User: The target is an XRE-family HTH domain transcriptional regulator from Actinophytocola: MAESLETAVTKAVGEELRRVREARGWSRAHFVKRLPSGIGDRTLLAYEHGVRQLTLSRLTELAEALEVDPATVVARGLQRARRRLDHLTLHVDLPALLNHDGPGRGKFRPMIQWARNSLIENPHGVAEIDTRVVRNLALFTGCTHHELAKYLAQFTPPPGDIEHEENPS

The starting minibinder is: MSEDELARAEAEREAEELEELQEMVQEILVARFKRKGKPPSDPEVQEALRRIRKLFALEIAAVLAS

In silico complex, binder last:
Amino acid sequence: MAESLETAVTKAVGEELRRVREARGWSRAHFVKRLPSGIGDRTLLAYEHGVRQLTLSRLTELAEALEVDPATVVARGLQRARRRLDHLTLHVDLPALLNHDGPGRGKFRPMIQWARNSLIENPHGVAEIDTRVVRNLALFTGCTHHELAKYLAQFTPPPGDIEHEENPS
Amino acid sequence: MSEDELARAEAEREAEELEELQEMVQEILVARFKRKGKPPSDPEVQEALRRIRKLFALEIAAVLAS
Repeated sequence: MAESLETAVTKAVGEELRRVREARGWSRAHFVKRLPSGIGDRTLLAYEHGVRQLTLSRLTELAEALEVDPATVVARGLQRARRRLDHLTLHVDLPALLNHDGPGRGKFRPMIQWARNSLIENPHGVAEIDTRVVRNLALFTGCTHHELAKYLAQFTPPPGDIEHEENPS
Repeated sequence: MSEDELARAEAEREAEELEELQEMVQEILVARFKRKGKPPSDPEVQEALRRIRKLFALEIAAVLAS
């Protein structure tokens, strides 16, 4: 997660630069000829794929040559990195949720019906849901995203190193 | 409300949504580490949470500066 996130931020900013260059109709070879620093096509490719870190000075040079605001490139890149968190998943032990007789049972009662329906689709007893699903369930339940995530997290199945636990049969 | 006041209100609303999203993501991340046998006190978990806070802080700052 943490290692992937930093790489994803670098890649997302580089990809935004590539998208702007491509929207201008410019090849990398054409674009590098416009750069005062004299970096070559291969160096630009490394920036665009997130293989090479960008300094603020280099980002500014690239963005200005593309006639876009460097702050906009950064904002779009950060948004892209944040959206990759949409794939972060929570594992929920459905029987544990259904049999829960403690704090939150009343407030999160709609989750009981969701868990029953989820068992039809997940007969092994574990639902794997991402942040988008948590957000949608929070709207359905009428609570904050954080409150629902905290409630569901208490039903996380035990740790395991075996693929069978992550894909029970 | 002036155009500037509308833009500021929208930026503040977006920042609040990002803050709520950050809290949800941190809960999910903690749960994922616990599944791997790593409690919140684990340095790896704390570093992951720090990076999430940094990412959201940067985006929130960008939104409020717009």

Where do they meet?

Reply: The binder's first helix lies across target Leu85, Leu88, Leu90 and the region from Thr131 to Pro159. Its second helix meets target Leu78, Arg82 and their neighbours. All structures and binding changes here are computed, and none is confirmed by measurement.

User: Binder Val25, in the first helix, rests on target Leu85. What does p.Val25Leu do?

Reply: Predicted affinity falls sharply, and no reliable binding arrangement emerges. The longer side chain may be hard to accommodate in this particular sequence.

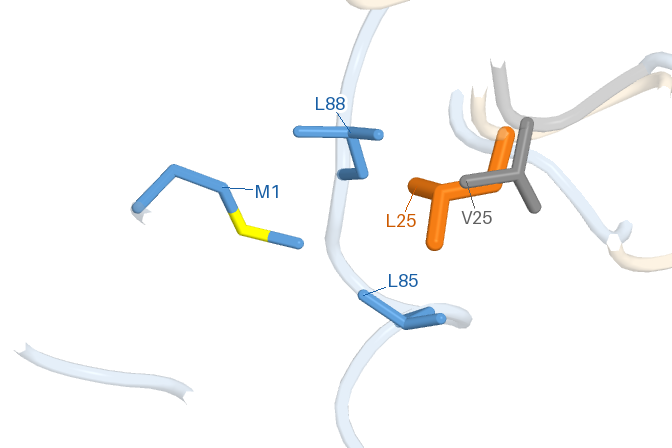
The swap p.Val25Leu overlaid on the earlier pose near target Leu85 and Leu88, with the old side chain gray, the new orange and target residues blue. Only one of the repeated predictions is pictured each time, with dashes for its possible hydrogen bonds; the discussion ignores those that don't recur across predictions.

User: Binder Ile28 nestles against target Leu88, Leu90 and Thr131. What about p.Ile28Thr?

Reply: It is predicted to weaken binding greatly, leaving the binder's placement uncertain. Threonine is smaller and polar, which probably suits the two leucines poorly.

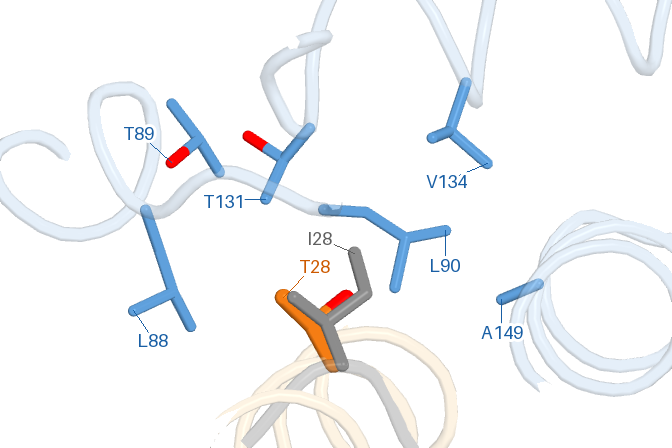
p.Ile28Thr on the earlier pose, with target Leu88, Leu90 and Thr131.

User: And p.Arg35Tyr? That arginine, late in the first helix, touches target His91, Thr156 and Pro159.

Reply: The modelled interaction gets much weaker, with no dependable pose. A rigid ring may fit this version of the interface less easily than flexible arginine.

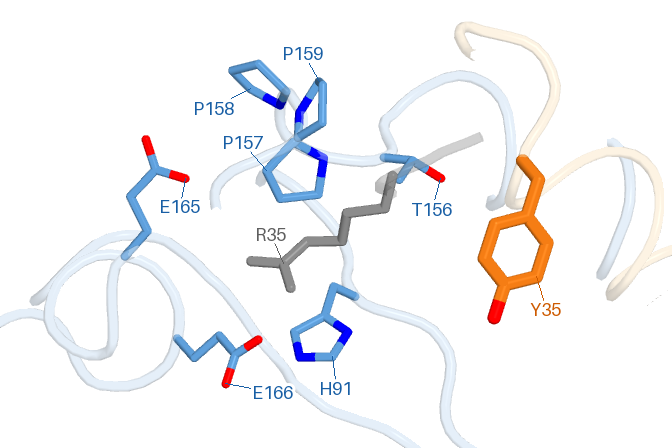
p.Arg35Tyr on the earlier pose, with target His91, Thr156 and Pro159.

User: Binder Glu23 leans on target His146. How does p.Glu23Gly fare?

Reply: Predicted affinity rises substantially, and this becomes the working design. Glycine only grazes His146, binder Met24 gains target Ala149, and binder Glu20 loses its hydrogen bond and packing with target His145. Glycine usually destabilizes helices, but removing the side chain may let this one settle better against the target.

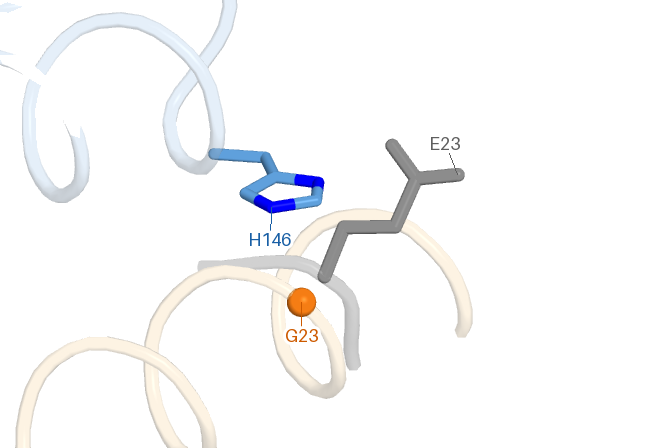
p.Glu23Gly beside target His146.

User: In the second helix, binder Ala62 just brushes target Ala75. What happens with p.Ala62Val?

Reply: It is predicted to be very harmful, and the binder cannot be placed reliably. Branched valine may crowd the site as the helix currently sits.

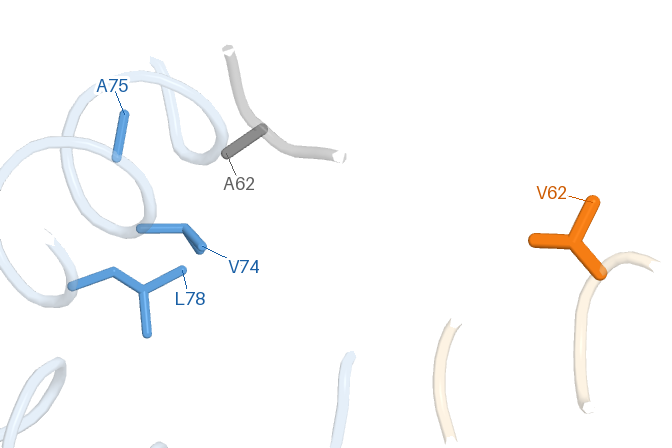
p.Ala62Val on the earlier pose, with target Val74, Ala75 and Leu78.

User: With Gly23 in the binder, Val25 still contacts target Leu85. What does p.Val25Leu do now?

Reply: It is predicted to be harmless but brings no gain, so valine stays. Leucine keeps the Leu85 contact, while binder Phe56 loses its own. Tolerance for this swap apparently depends on the surrounding sequence.

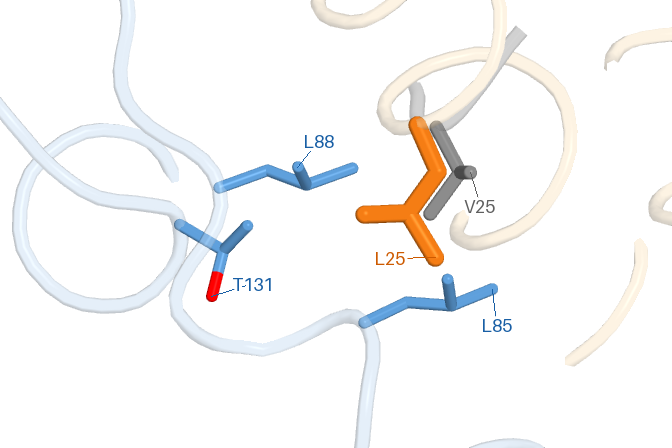
p.Val25Leu with target Leu85, Leu88 and Thr131.

User: Binder Leu21, in the first helix, lies against target Arg82. What about p.Leu21Glu?

Reply: This swap is predicted to strengthen binding and joins Gly23 in the working design. Glutamate forms a salt bridge with target Arg135 and a hydrogen bond with target His145, polar partners that likely suit it better than they do leucine. Elsewhere, binder Ala62 and Ser66 gain target Val74 and Ala71, while binder Ile28, Leu55 and Phe56 lose some packing.

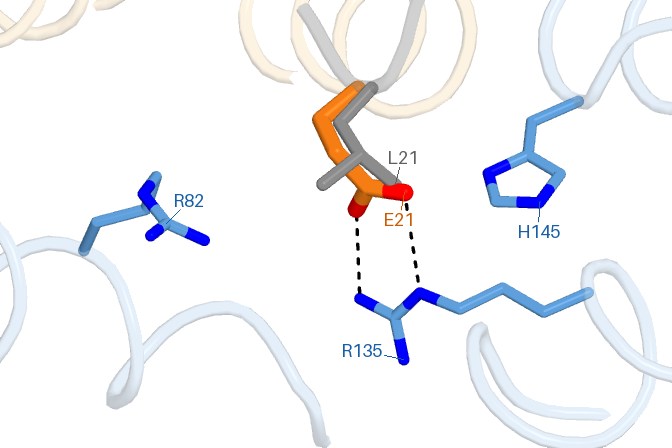
p.Leu21Glu with target Arg82, Arg135 and His145.

User: Binder Ala62 now sits on target Val74 and Ala75. How does p.Ala62Val compare here?

Reply: Predicted affinity holds about steady, and alanine stays. Valine keeps only Ala75, and binder Ser66 loses target Ala71. Binder Leu55 and Phe56 regain target Ala81 and Leu85, perhaps compensating.

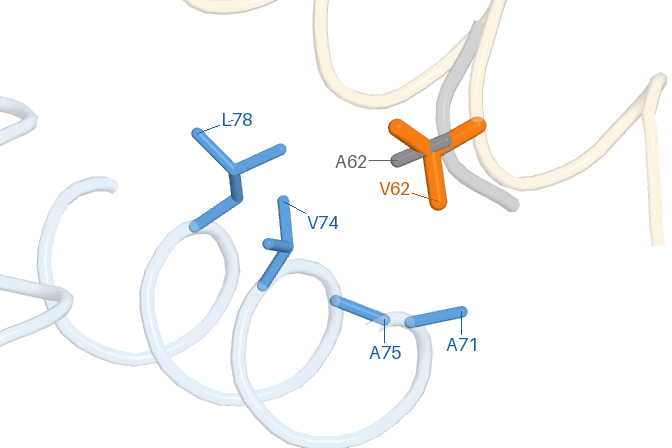
p.Ala62Val with target Ala71, Val74, Ala75 and Leu78.

User: And p.Ala62Leu, replacing the same alanine?

Reply: The modelled interaction is about as strong, so the working design stands. Leucine touches both target Val74 and Ala75, binder Arg51 gains target Leu5, and binder Ser66 again loses Ala71. Extra bulk seems to fit now without adding anything.

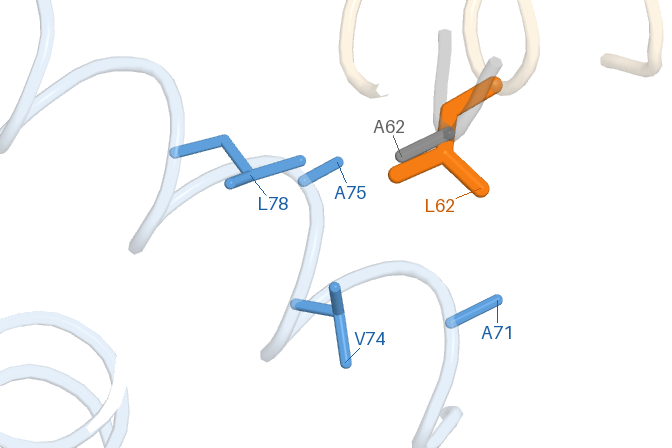
p.Ala62Leu with target Ala71, Val74, Ala75 and Leu78.

User: Binder Gly37, in the loop between the helices, scarcely reaches target Pro159. What does p.Gly37Phe do?

Reply: Predicted affinity falls steeply, and no trustworthy complex results. The turn may need backbone angles that glycine adopts easily, or lack room for a ring.

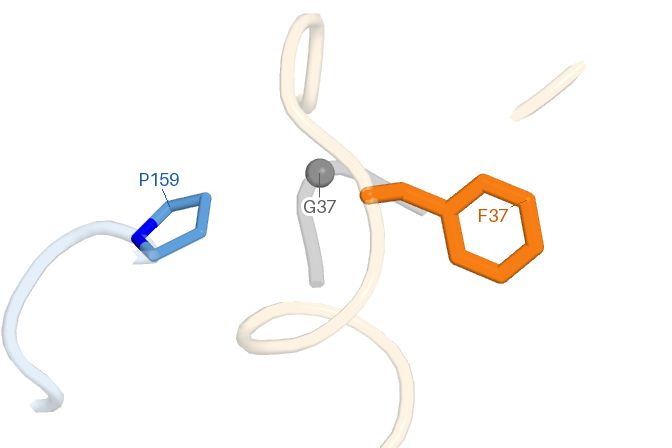
p.Gly37Phe near target Pro159.

User: Binder Glu27 hydrogen-bonds to target His146 and also lies against target Ala149 and Lys150. What about p.Glu27Tyr?

Reply: It is predicted to weaken binding considerably. Tyrosine touches the same residues but loses the hydrogen bond. That bond, and a negative charge near Lys150, probably supply something packing cannot.

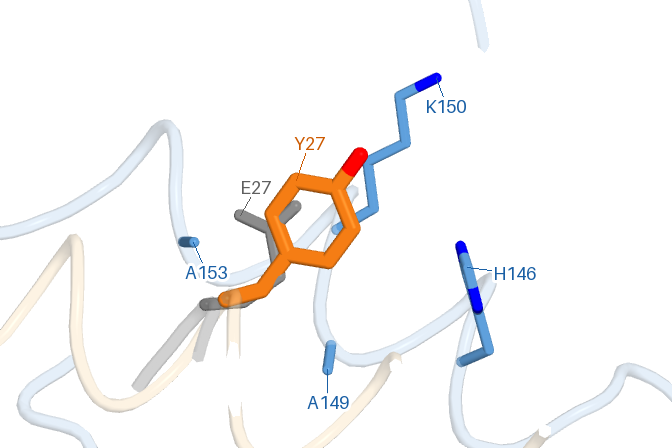
p.Glu27Tyr with target His146, Ala149 and Lys150.

User: Binder Ala65, ending the second helix, skims target Ala71. Does p.Ala65Val matter?

Reply: Predicted affinity hardly moves, and the swap is not kept. Valine also only skims Ala71, suggesting a peripheral position.

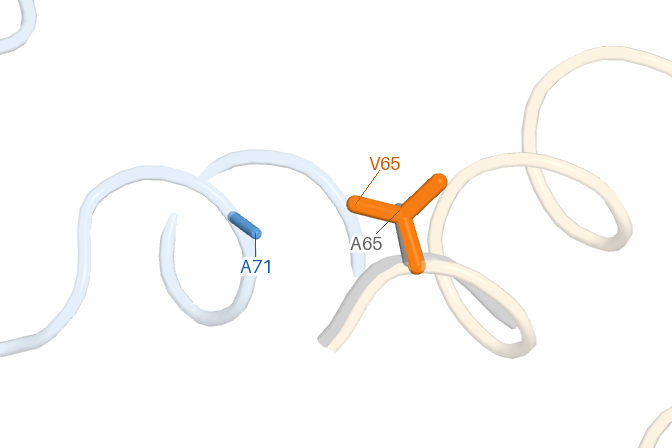
p.Ala65Val near target Ala71.

User: Binder Ala31, in the first helix, contacts target Thr156. How does p.Ala31Tyr fare?

Reply: The modelled interaction gets far weaker. Yet tyrosine keeps Thr156, reaches target Leu90 and hydrogen-bonds to target His91, while binder Ile28 gains target Thr89. Binder Met24 loses target Arg135, and binder Arg35 loses Thr156. The ring may shift the helix, but the contacts alone do not explain so large a drop.

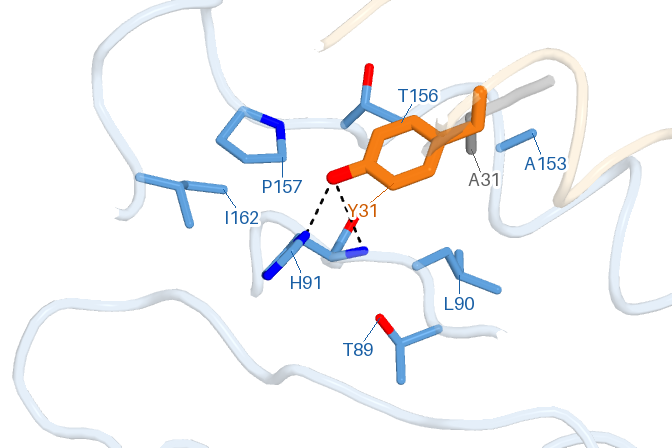
p.Ala31Tyr with target Leu90, His91 and Thr156.

User: The binder's terminal Ser66 touches target Ala71 and Thr72. And p.Ser66Thr?

Reply: It is predicted to be harmless, without benefit, so serine remains. Threonine makes the same contacts, consistent with its similar chemistry.

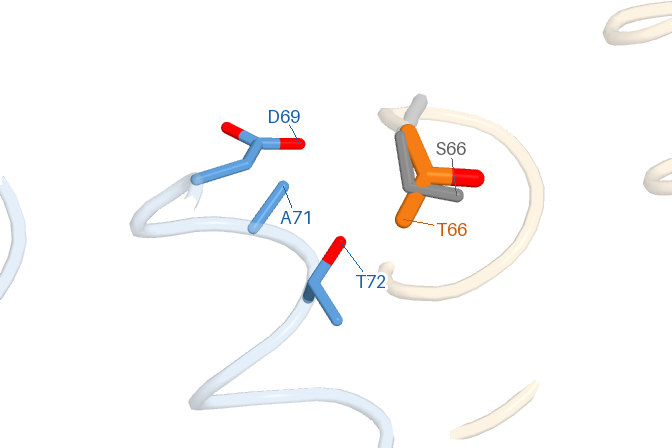
p.Ser66Thr with target Asp69, Ala71 and Thr72.

User: Binder Met24 sits among target Thr131, Val134, Arg135, His145 and Ala149. What follows from p.Met24His?

Reply: Predicted affinity falls a long way, with no convincing pose. Flexible, nonpolar methionine probably fills this pocket in a way that a stiff, polar ring cannot.

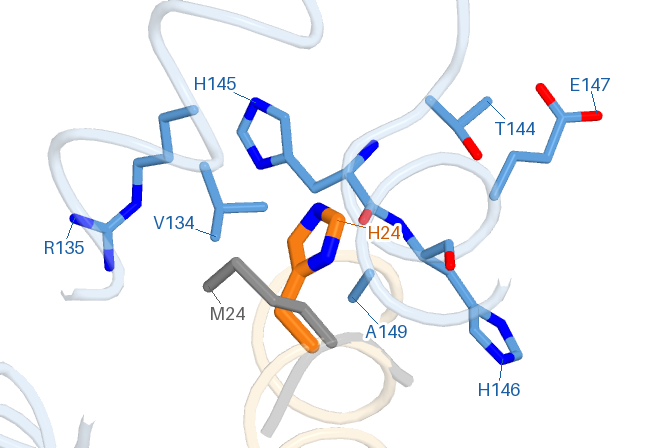
p.Met24His on the earlier pose, with target Val134, Arg135, His145 and Ala149.

User: Binder Arg35 now hydrogen-bonds to target His91 and touches target Thr156. What does p.Arg35Tyr do in this setting?

Reply: Predicted binding is essentially unchanged, and arginine stays. Tyrosine lies against target His91, Pro157 and Ile162. Binder Glu20, Ile28 and Ala31 gain packing, while binder Arg32 loses its hydrogen bond to the backbone of target Thr89. The two retained swaps may together position the helix so that the ring fits.

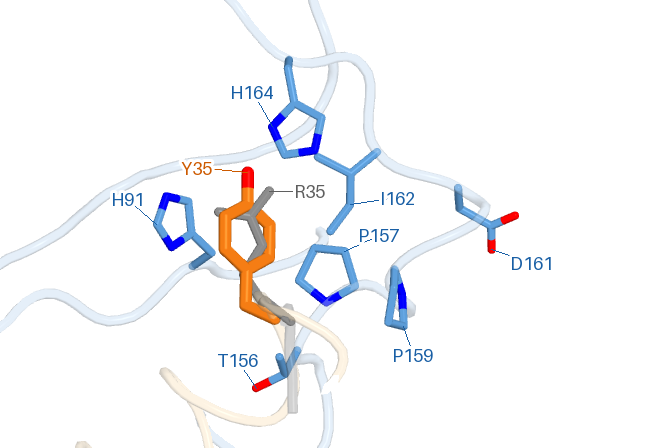
p.Arg35Tyr with target His91, Thr156, Pro157 and Ile162.

User: Binder Arg32 rests on target Leu88 and hydrogen-bonds to the backbone and side chain of target Thr89. What about p.Arg32Leu?

Reply: This variant is predicted to bind much more weakly. Leucine keeps Leu88 but cannot form those hydrogen bonds, which likely anchor the helix to the target strand. Binder Ile28 gains Thr89, but binder Lys54, Ala62 and Ser66 lose contacts.

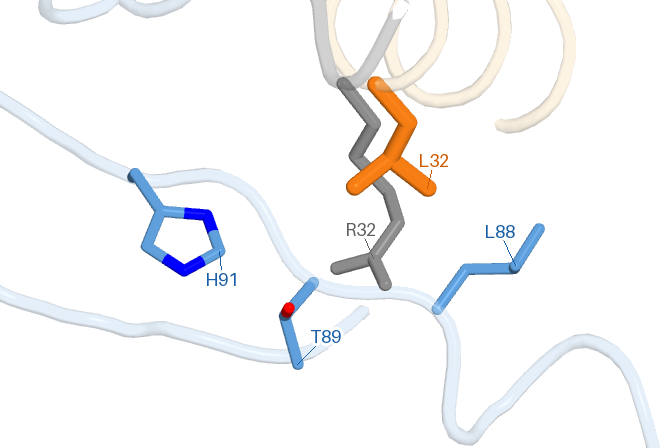
p.Arg32Leu with target Leu88, Thr89 and His91.

User: Binder Lys34 makes only glancing contact with target Pro159. How does p.Lys34Ile compare?

Reply: Predicted affinity stays about level, and lysine is retained. Isoleucine is equally marginal. Packing gained by binder Ile28 and Leu55 may offset that lost by binder Leu29, Ala62 and Ser66.

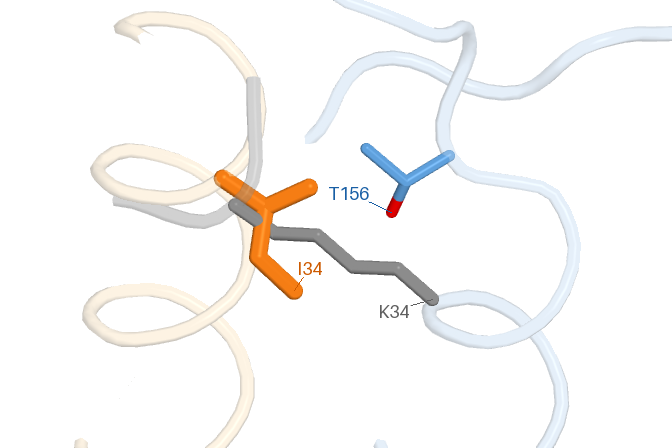
p.Lys34Ile near target Thr156.

User: What about p.Glu27Arg, replacing the binder glutamate that bonds to target His146 beside Lys150?

Reply: It is predicted to be strongly harmful, leaving no well-defined pose. Arginine may repel Lys150 and, like tyrosine, it removes the carboxylate that this site seems to prefer.

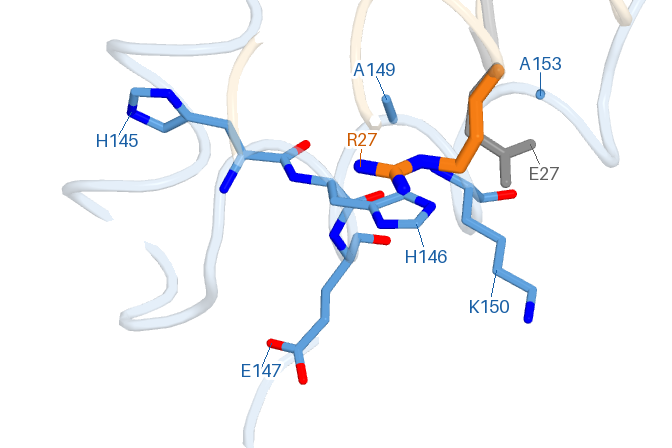
p.Glu27Arg on the earlier pose, with target His146, Ala149 and Lys150.

User: Which design comes out best?

Reply: The variant p.Leu21Glu+p.Glu23Gly, whose predicted affinity is far above that of the starting design: MSEDELARAEAEREAEELEEEQGMVQEILVARFKRKGKPPSDPEVQEALRRIRKLFALEIAAVLAS

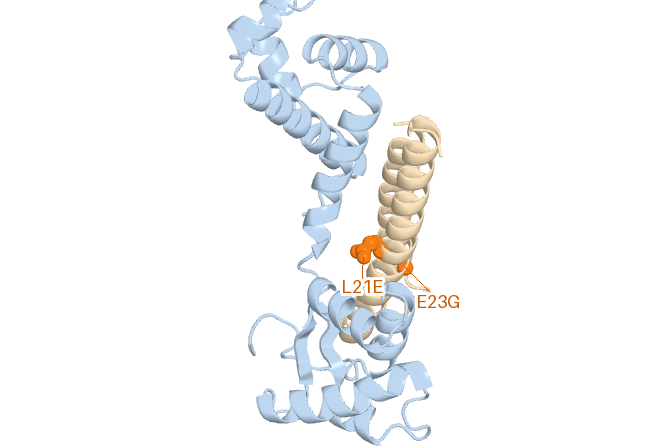
The final complex, with the target pale blue, the binder pale orange and p.Leu21Glu+p.Glu23Gly as orange spheres.

User: What does this target want from a binder?

Reply: The predictions favor a first helix with nonpolar contacts flanked by polar anchors. Binder Met24 fills the pocket around target Val134, and binder Ile28 covers target Leu88 and Leu90. Binder Glu21 pairs with target Arg135 and His145, binder Glu27 with target His146, and binder Arg32 with target Thr89. On the second helix, binder Glu59 keeps a salt bridge to target Arg82, though no variant tests it.

They also favor small residues at binder positions 23, 31 and 37. They disfavor aromatic bulk at 31 or 37, polar replacements at 24 or 28, and losing the hydrogen bonds at 27 or 32. Binder positions 34, 65 and 66 tolerate the swaps tried, whereas 25, 35 and 62 tolerate them only in some sequences, so changes there need checking against each working design.